Substitutions in a minibinder against an Anopheles thyroglobulin type-1 domain

The target is a thyroglobulin type-1 domain-containing protein from Anopheles.

Target sequence: FDRDICQPDGYYDRIQLHPTGGYRYCSDKDGAPIEDYRAPLGSRLAASMNCKCARARKLLIDSKSLEIPECCPNGNYKRLACRRGECYCVDEDGAQVSIERPEKDKQNLPCYNDGDYCPLT

Starting minibinder: SYMNPQDLLAAYLEDNPGKKIEKVTAKDLYDYGQKTYGKDPKFKFKSDKERKKYYEKEFKDLYKSMGYTNFKSKIN

Predicted starting complex, target first:
């Protein structure tokens, strides 16, 4: 356990355990669940879970933003993001890691797939 | 790397839990993004001046969409 990583002691961790339900879920800074972002214990979704997208989504919805991210079922950012007709690949933080292409050309992106850009269970 | 203004704002506030969203400035977000994510992908901006002007507009539009009219959009 690293004290530097736990500096938000007055805030809840993004990822919480539901012991009787057998899943982890995303929580806001007050410890409340964010929508239905969750992953079964032992799944690939739970293994990669960071809930960064869920936290951003909660903040932006509460702030009445017109641009709200879509997240994976486990609350992570999807590997591909599209905005204002441009698409690009992102890392775990949602930061762009490829050049952008027009949405009609997204099949040319290195992260393109037929799925939902989230880990499979 | 480039980050959507809305996602950058969320990341900034996560790392600055005492900061009120209405008190954040474009300079705050720009400096955080440059420190944390570095320069955008190849060919996105040809100069720091061009990058700053782009982000000034993006952050201004974001805050306007959230209903704030007094947002400090100059990065300088």
């Amino acid at each position: 356990f690293d004290r530097d990583i736990c500096q938000p002691d007055g805030y809840y961790d993004r990822i919480q355990l539901h012991p009787t339900g057998g899943y982890r879920y995303c929580s806001d800074k007050d410890g409340a669940p964010i929508e239905d972002y969750r992953a079964p214990l032992g799944s690939r979704l739970a293994a990669s879970m960071n809930c960064k997208c869920a936290r951003a989504r909660k903040l932006l919805i509460d702030s009445k933003s017109l641009e709200i991210p879509e997240c994976c079922p486990n609350g992570n950012y999807k590997r591909l993001a599209c905005r204002r007709g441009e698409c690009y690949c992102v890392d775990e933080d949602g930061a762009q890691v490829s050049i952008e292409r027009p949405e009609k050309d997204k099949q040319n992106l290195p992260c393109y797939n037929d799925g939902d850009y989230c880990p499979l269970t | 790397s480039y980050m959507n203004p809305q996602d950058l704002l969320a990341a900034y506030l996560e790392d600055n839990p005492g900061k009120k969203i209405e008190k954040v400035t474009a300079k705050d977000l720009y400096d955080y993004g440059q420190k944390t994510y570095g320069k955008d992908p190849k060919f996105k901006f040809k100069s720091d001046k061009e990058r700053k002007k782009y982000y000034e507009k993006e952050f201004k539009d974001l805050y306007k969409s959230m209903g704030y009219t007094n947002f400090k959009s100059k990065i300088n």

All structures and binding outcomes here are predicted, and none has been measured.

1. From what the model says, Pro5→Leu likely diminishes binding sharply relative to the starting design, our first template. Pro5 sits at the beginning of binder helix 1, against target Arg83, and the leucine mutant has no reliable placement on the target. Proline is compact and often suits the start of a helix, so leucine may disturb either the local backbone or the fit. The template stays.

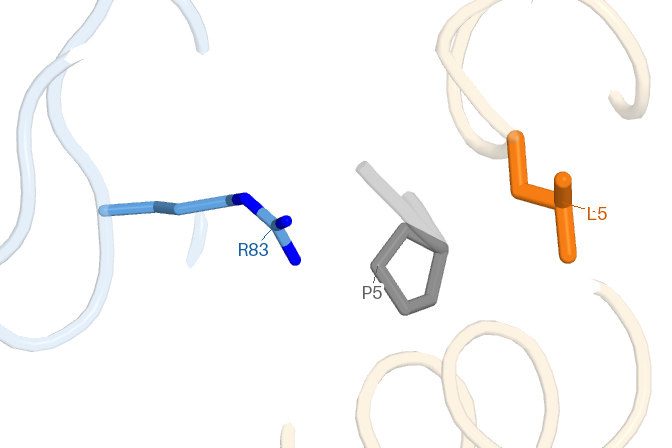
Pro5→Leu beside target Arg83, with the old side chain gray, the new one orange and target residues blue. Dashes in these pictures mark polar contacts in a single prediction; some don't hold up in repeat predictions, and the text doesn't count them.

2. The binder receives Lys44→Glu/Glu58→Asp, and the predicted outcome is a decline in binding. Loop residue Lys44 forms a salt bridge with target Glu100, whereas Glu44 finds no stable partner. In helix 3, Asp58 keeps the bridges to target Arg83 and Arg84 but lies close to the like charge of Glu100. Binder Pro17 also loses its backbone hydrogen bond to target Tyr11. New contacts from binder Leu9, Phe43 and Tyr54 apparently fail to compensate. Poorer charge matching around Glu100 is a plausible cause, and neither substitution is kept.

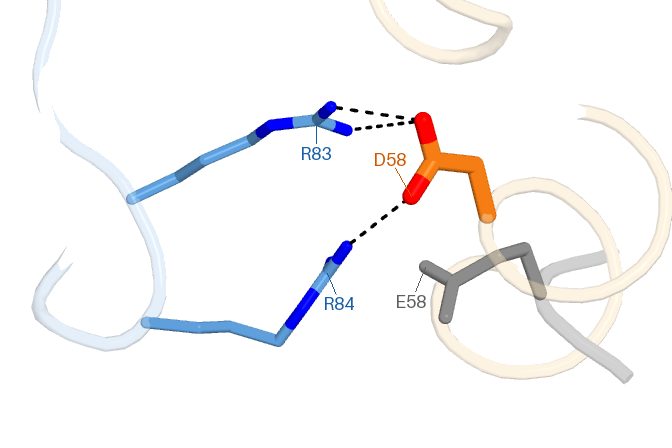
Glu58→Asp with target Arg83 and Arg84.

3. The Ala10→Tyr/Glu58→Gly pair is predicted to reduce affinity greatly. Ala10, in helix 1, rests against Ala56 of a target helix, where an aromatic ring may not fit. Glycine at 58 removes the carboxylate that pairs with target Arg83 and Arg84, and could loosen helix 3. Either might explain why no convincing complex emerges, and both are dropped.

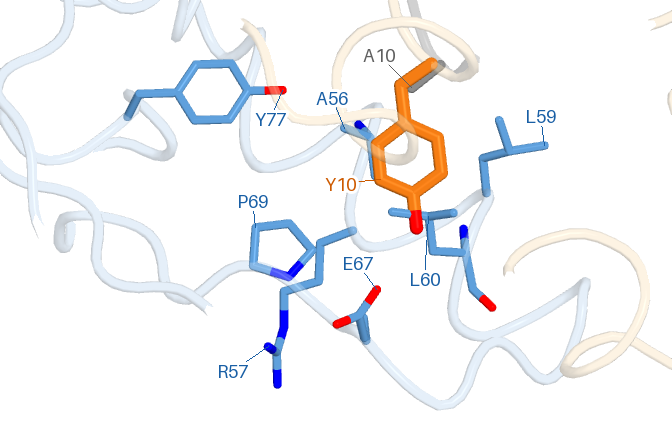
Ala10→Tyr, laid onto the template's pose, near target Ala56, Leu59, Leu60 and Tyr77.

4. The binder with Tyr2→His/Ser65→Met is expected to underperform the template by a wide margin. Tyr2, in the N-terminal loop, hydrogen bonds to target Arg83, lies against Gln96 and pairs with that residue's backbone. Ser65, in helix 3, touches target Leu66. Histidine offers a smaller ring and methionine demands more room, but the mutant's position is too uncertain to tell which matters. The template is unchanged.

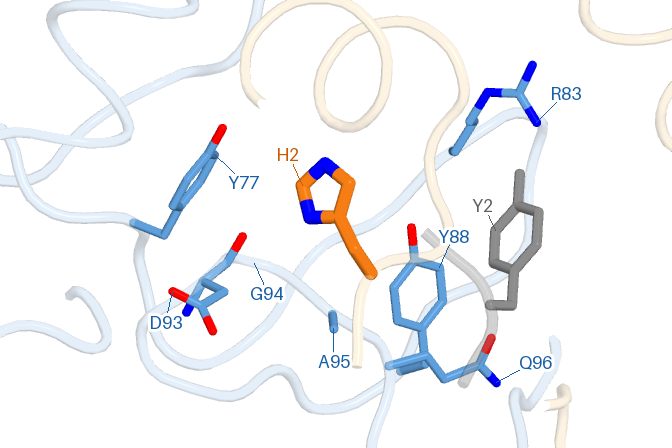
Tyr2→His, laid onto the template's pose, near target Arg83, Tyr88 and Gln96.

5. By the model's account, Tyr37→Phe likely enhances binding. In helix 2, Tyr37 lies against target Asp93 and Ala95, while phenylalanine retains only Asp93. Elsewhere, binder Leu13 gains a backbone hydrogen bond to target Lys29, and binder Met3 loses touch with target Gly94. The tyrosine hydroxyl has no hydrogen bond to the target, so removing it may spare the cost of partly burying a polar group, though the contacts alone give no clear explanation. This mutant becomes the template.

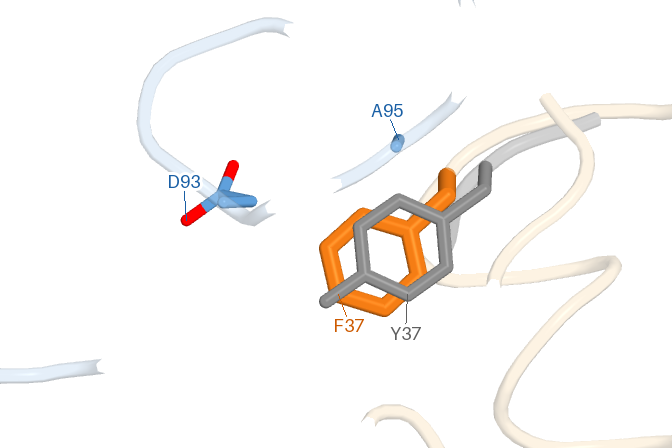
Tyr37→Phe with target Asp93 and Ala95.

6. Next comes Met66→Thr, and the computed result is a steep decline in binding. Met66 reaches from helix 3 to target Ser63 and Ser65, and with threonine the binder no longer docks convincingly. A short, β-branched side chain probably cannot replace that flexible, nonpolar reach, and it is less comfortable in a helix. Methionine stays.

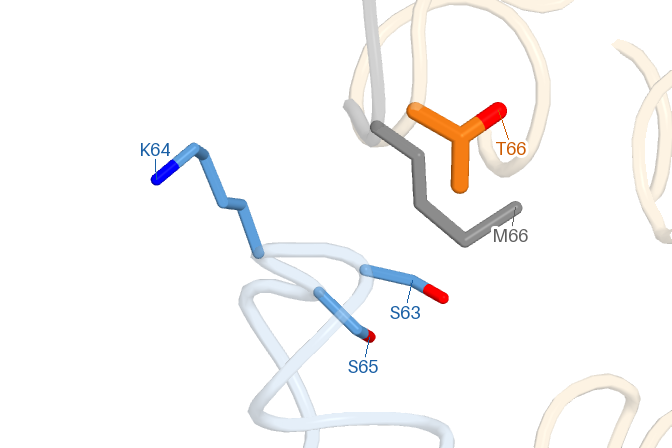
Met66→Thr, laid onto the template's pose, near target Ser63, Lys64 and Ser65.

7. The Glu14→Tyr substitution strongly reduces predicted affinity. Glu14, in helix 1, forms salt bridges with target Arg14 and Arg55. Tyrosine still lies against both and hydrogen bonds to Arg14, but it is uncharged. The bond from binder Leu13 to target Lys29 also goes, as does the contact from binder Met66 to target Ser63. The arginines seem to need a countercharge more than extra packing, and glutamate is retained.

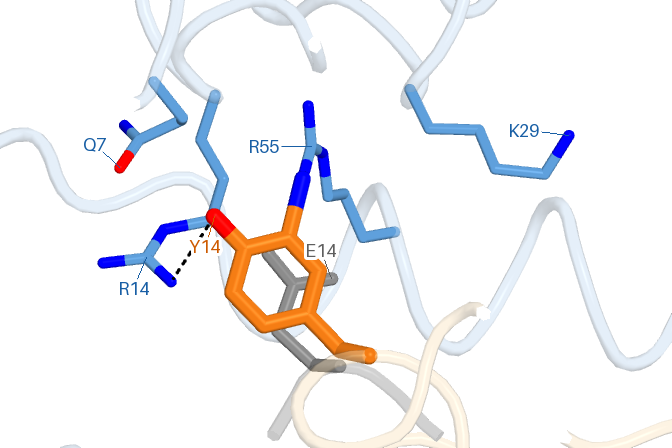
Glu14→Tyr with target Gln7, Arg14, Lys29 and Arg55.

8. The binder with Gln6→Glu/Phe43→Leu is predicted to outbind the template. In helix 1, Glu6 preserves the glutamine's packing on target Leu60 and adds a salt bridge to Arg84, although it also presses against the similarly charged Glu67. Loop residue Phe43 touches target Gln96, Ser98 and Ile99, while leucine makes no lasting contact.

The surrounding network rearranges. Binder Asp7 gains a bridge to target Arg83, binder Glu58 loses its bridges to Arg83 and Arg84, and binder Tyr2 loses its hydrogen bond to Arg83. Binder Met3 and Phe37 regain target Gly94 and Ala95, respectively. Helix 1 may be the better platform for engaging these arginines, but neither substitution can be credited alone. Both enter the template.

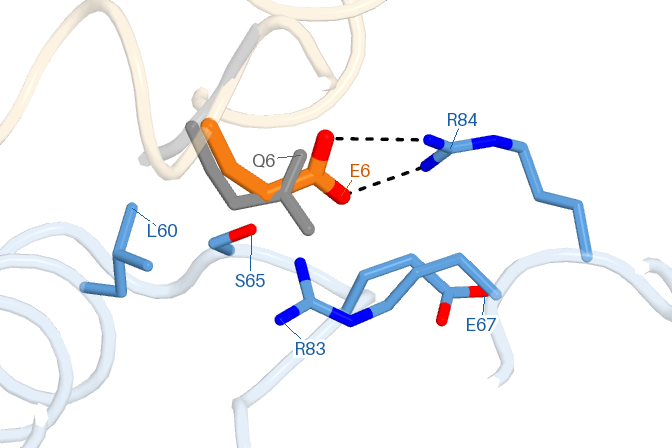
Gln6→Glu with target Leu60, Glu67, Arg83 and Arg84.

9. According to the model, Tyr2→Thr/Pro17→Met likely weakens binding severely. In the template, Tyr2 pairs with the backbone of target Gln96. Pro17, in the loop after helix 1, lies against target Asp9 and Tyr11 and makes a backbone hydrogen bond to the latter. The mutant has no dependable pose. Backbone bonds could in principle survive both substitutions, so the side chains may matter by holding these loops in shape. Neither is adopted.

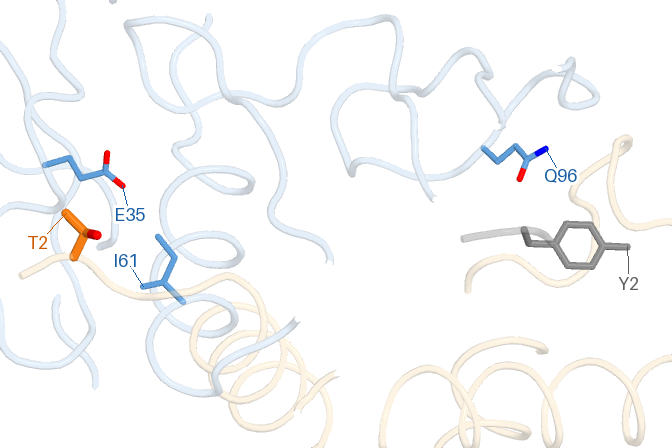
Tyr2→Thr, laid onto the template's pose, near target Glu35, Ile61 and Gln96.

10. Helix 1 is altered by Leu13→Lys/Glu14→Ile, and the predicted outcome is a large drop in binding. Leu13 makes a hydrophobic contact with target Leu59, and Glu14 pairs with target Arg14 and Arg55. The mutant brings a positive charge toward this basic patch while removing the negative one, which could well explain its failure to settle on the target. The template stands.

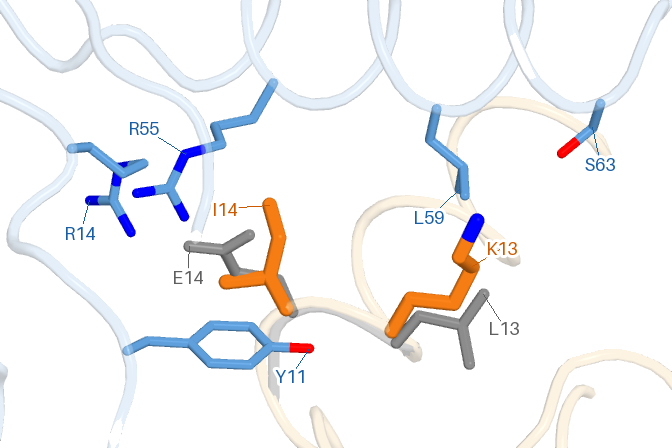
Leu13→Lys/Glu14→Ile, laid onto the template's pose, near target Arg14, Arg55 and Leu59.

11. The Tyr2→Leu/Glu14→Tyr combination greatly lowers computed affinity. No trustworthy complex remains in which to check the backbone pairing of position 2 with target Gln96. Losing the salt bridges to target Arg14 and Arg55 could be enough, as mutant 7 suggests, so we learn little about Leu2 itself. Both are discarded.

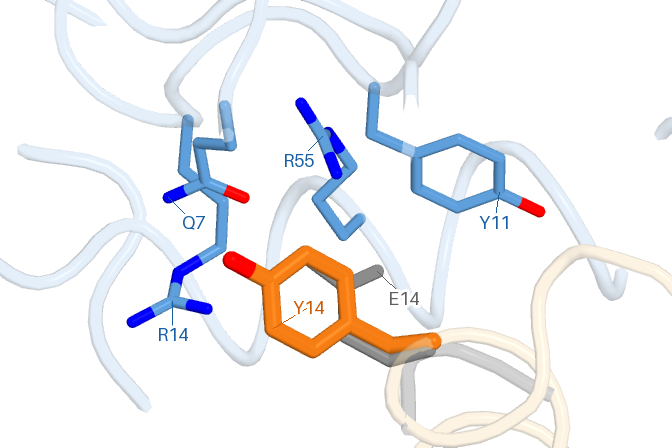
Glu14→Tyr, laid onto the template's pose, near target Gln7, Tyr11, Arg14 and Arg55.

12. The binder with Asp7→Val/Ala10→Ile is expected to fall far short of the template. Asp7 packs against and hydrogen bonds to target Tyr77, and bridges to Arg83. Valine can make neither polar interaction. One helical turn away, isoleucine adds bulk where Ala10 meets target Ala56. The docking becomes uncertain, as it does with Tyr10 in mutant 3, which fits a tight space there, although neither mutant isolates that position. Neither substitution is kept.

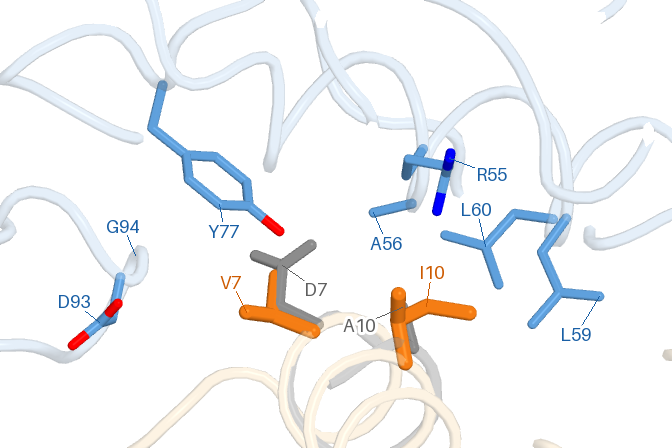
Asp7→Val/Ala10→Ile near target Ala56, Leu59, Leu60 and Tyr77.

13. From the model's prediction, Glu14→Tyr, now alone on the current template, likely diminishes binding sharply. The salt bridges to target Arg14 and Arg55 are again forfeited, and this time the model cannot place the binder with any assurance. The cost appears on two templates, strengthening the case for an acid here. Glu14 stays.

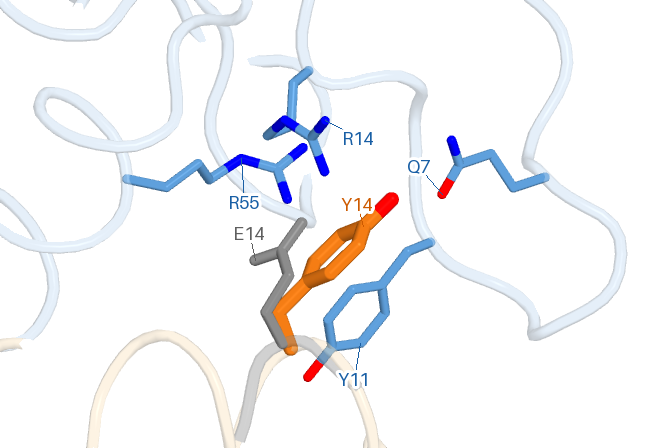
Glu14→Tyr, laid onto the current template's pose, beside target Arg14 and Arg55.

14. The binder is given Tyr2→Ser/Pro17→Leu, and the modelled result is a major decline in binding. As in mutant 9, the substitutions strike the loop that pairs with target Gln96 and the loop that rests on target Tyr11, and no clear binding mode survives. Losing the aromatic ring, the proline's rigidity or both could be responsible. The template is retained.

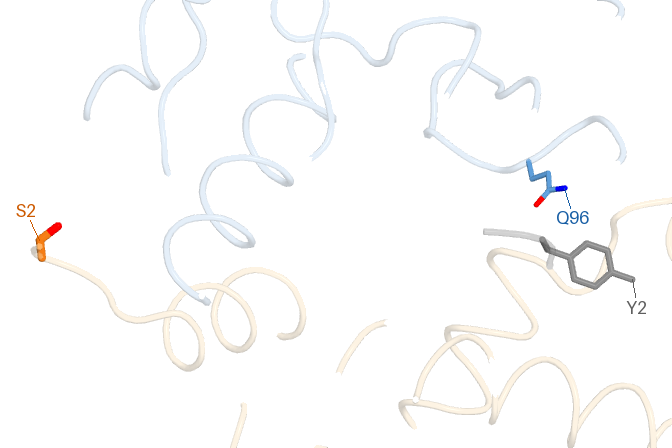
Tyr2→Ser, laid onto the template's pose, beside target Gln96.

15. The Met66→Glu substitution is predicted to reduce affinity drastically. Glutamate puts a charge where methionine lies against target Ser63 and Ser65, and the pose becomes unreliable. Since threonine also fares badly, the common problem is probably the loss of a long nonpolar side chain, whether for touching the target or for supporting the binder's fold. Met66 remains.

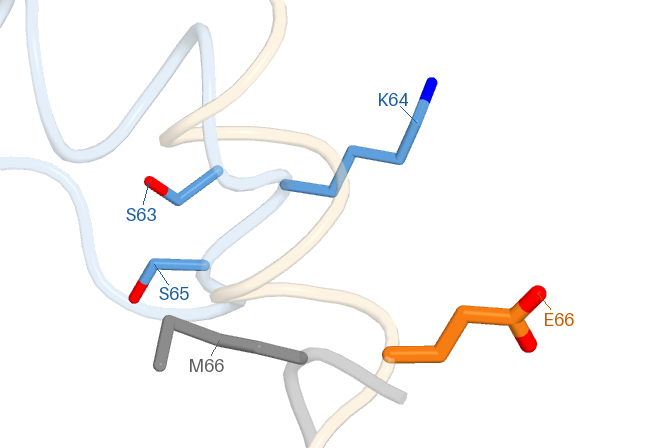
Met66→Glu, laid onto the template's pose, near target Ser63, Lys64 and Ser65.

16. The binder with Asn4→Gln is predicted to outbind the template. Just ahead of helix 1, Asn4 lies against target Arg83 and hydrogen bonds to Tyr88. Glutamine instead packs against Tyr88 and hydrogen bonds to target Arg84 and Gln96. The extra methylene seems to carry the amide to better partners, outweighing the loss of binder Pro17's backbone bond to target Tyr11 and binder Phe37's contact with target Asp93. The substitution is carried forward.

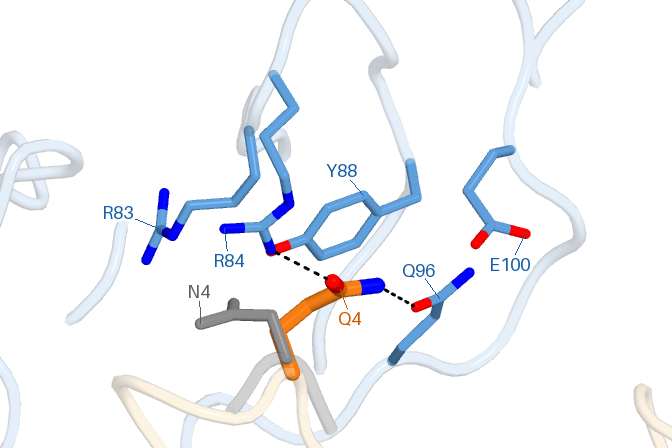
Asn4→Gln with target Arg83, Arg84, Tyr88 and Gln96.

The best design overall carries Asn4→Gln/Gln6→Glu/Tyr37→Phe/Phe43→Leu. It is predicted to bind far better than the starting design, with a confidently modelled interface.

Final sequence: SYMQPEDLLAAYLEDNPGKKIEKVTAKDLYDYGQKTFGKDPKLKFKSDKERKKYYEKEFKDLYKSMGYTNFKSKIN

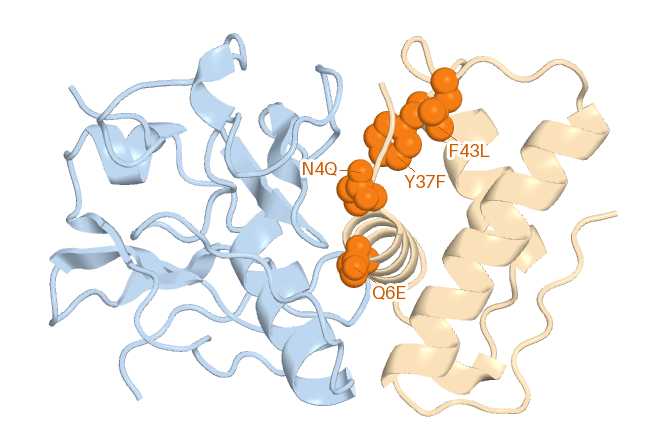
The final complex, with the target pale blue, the binder pale orange and the side chains that differ from the start as orange spheres.

For this target, the predictions favor an interface carried by binder helix 1 and the loop before it, with acids facing the target's arginines: Glu6 at Arg84, Asp7 at Arg83 and Tyr77, and Glu14 at Arg14 and Arg55. Binder position 4 does better with glutamine's longer amide, which reaches target Arg84 and Gln96. Between the charges, the favored designs keep a small Ala10 against target Ala56 and a hydrophobic Leu13 against target Leu59. Around the edges they have Phe37 on target Ala95, Met66 on target Ser65, and a lysine, finally Lys42, at target Glu100.

The predictions argue most directly against replacing binder Pro5 with leucine, Glu14 with tyrosine, or Met66 with a polar or acidic residue. They also discourage bulk at binder position 10, extra negative charge near target Glu100, and replacing binder Tyr2 or Pro17, though those warnings rest only on paired substitutions.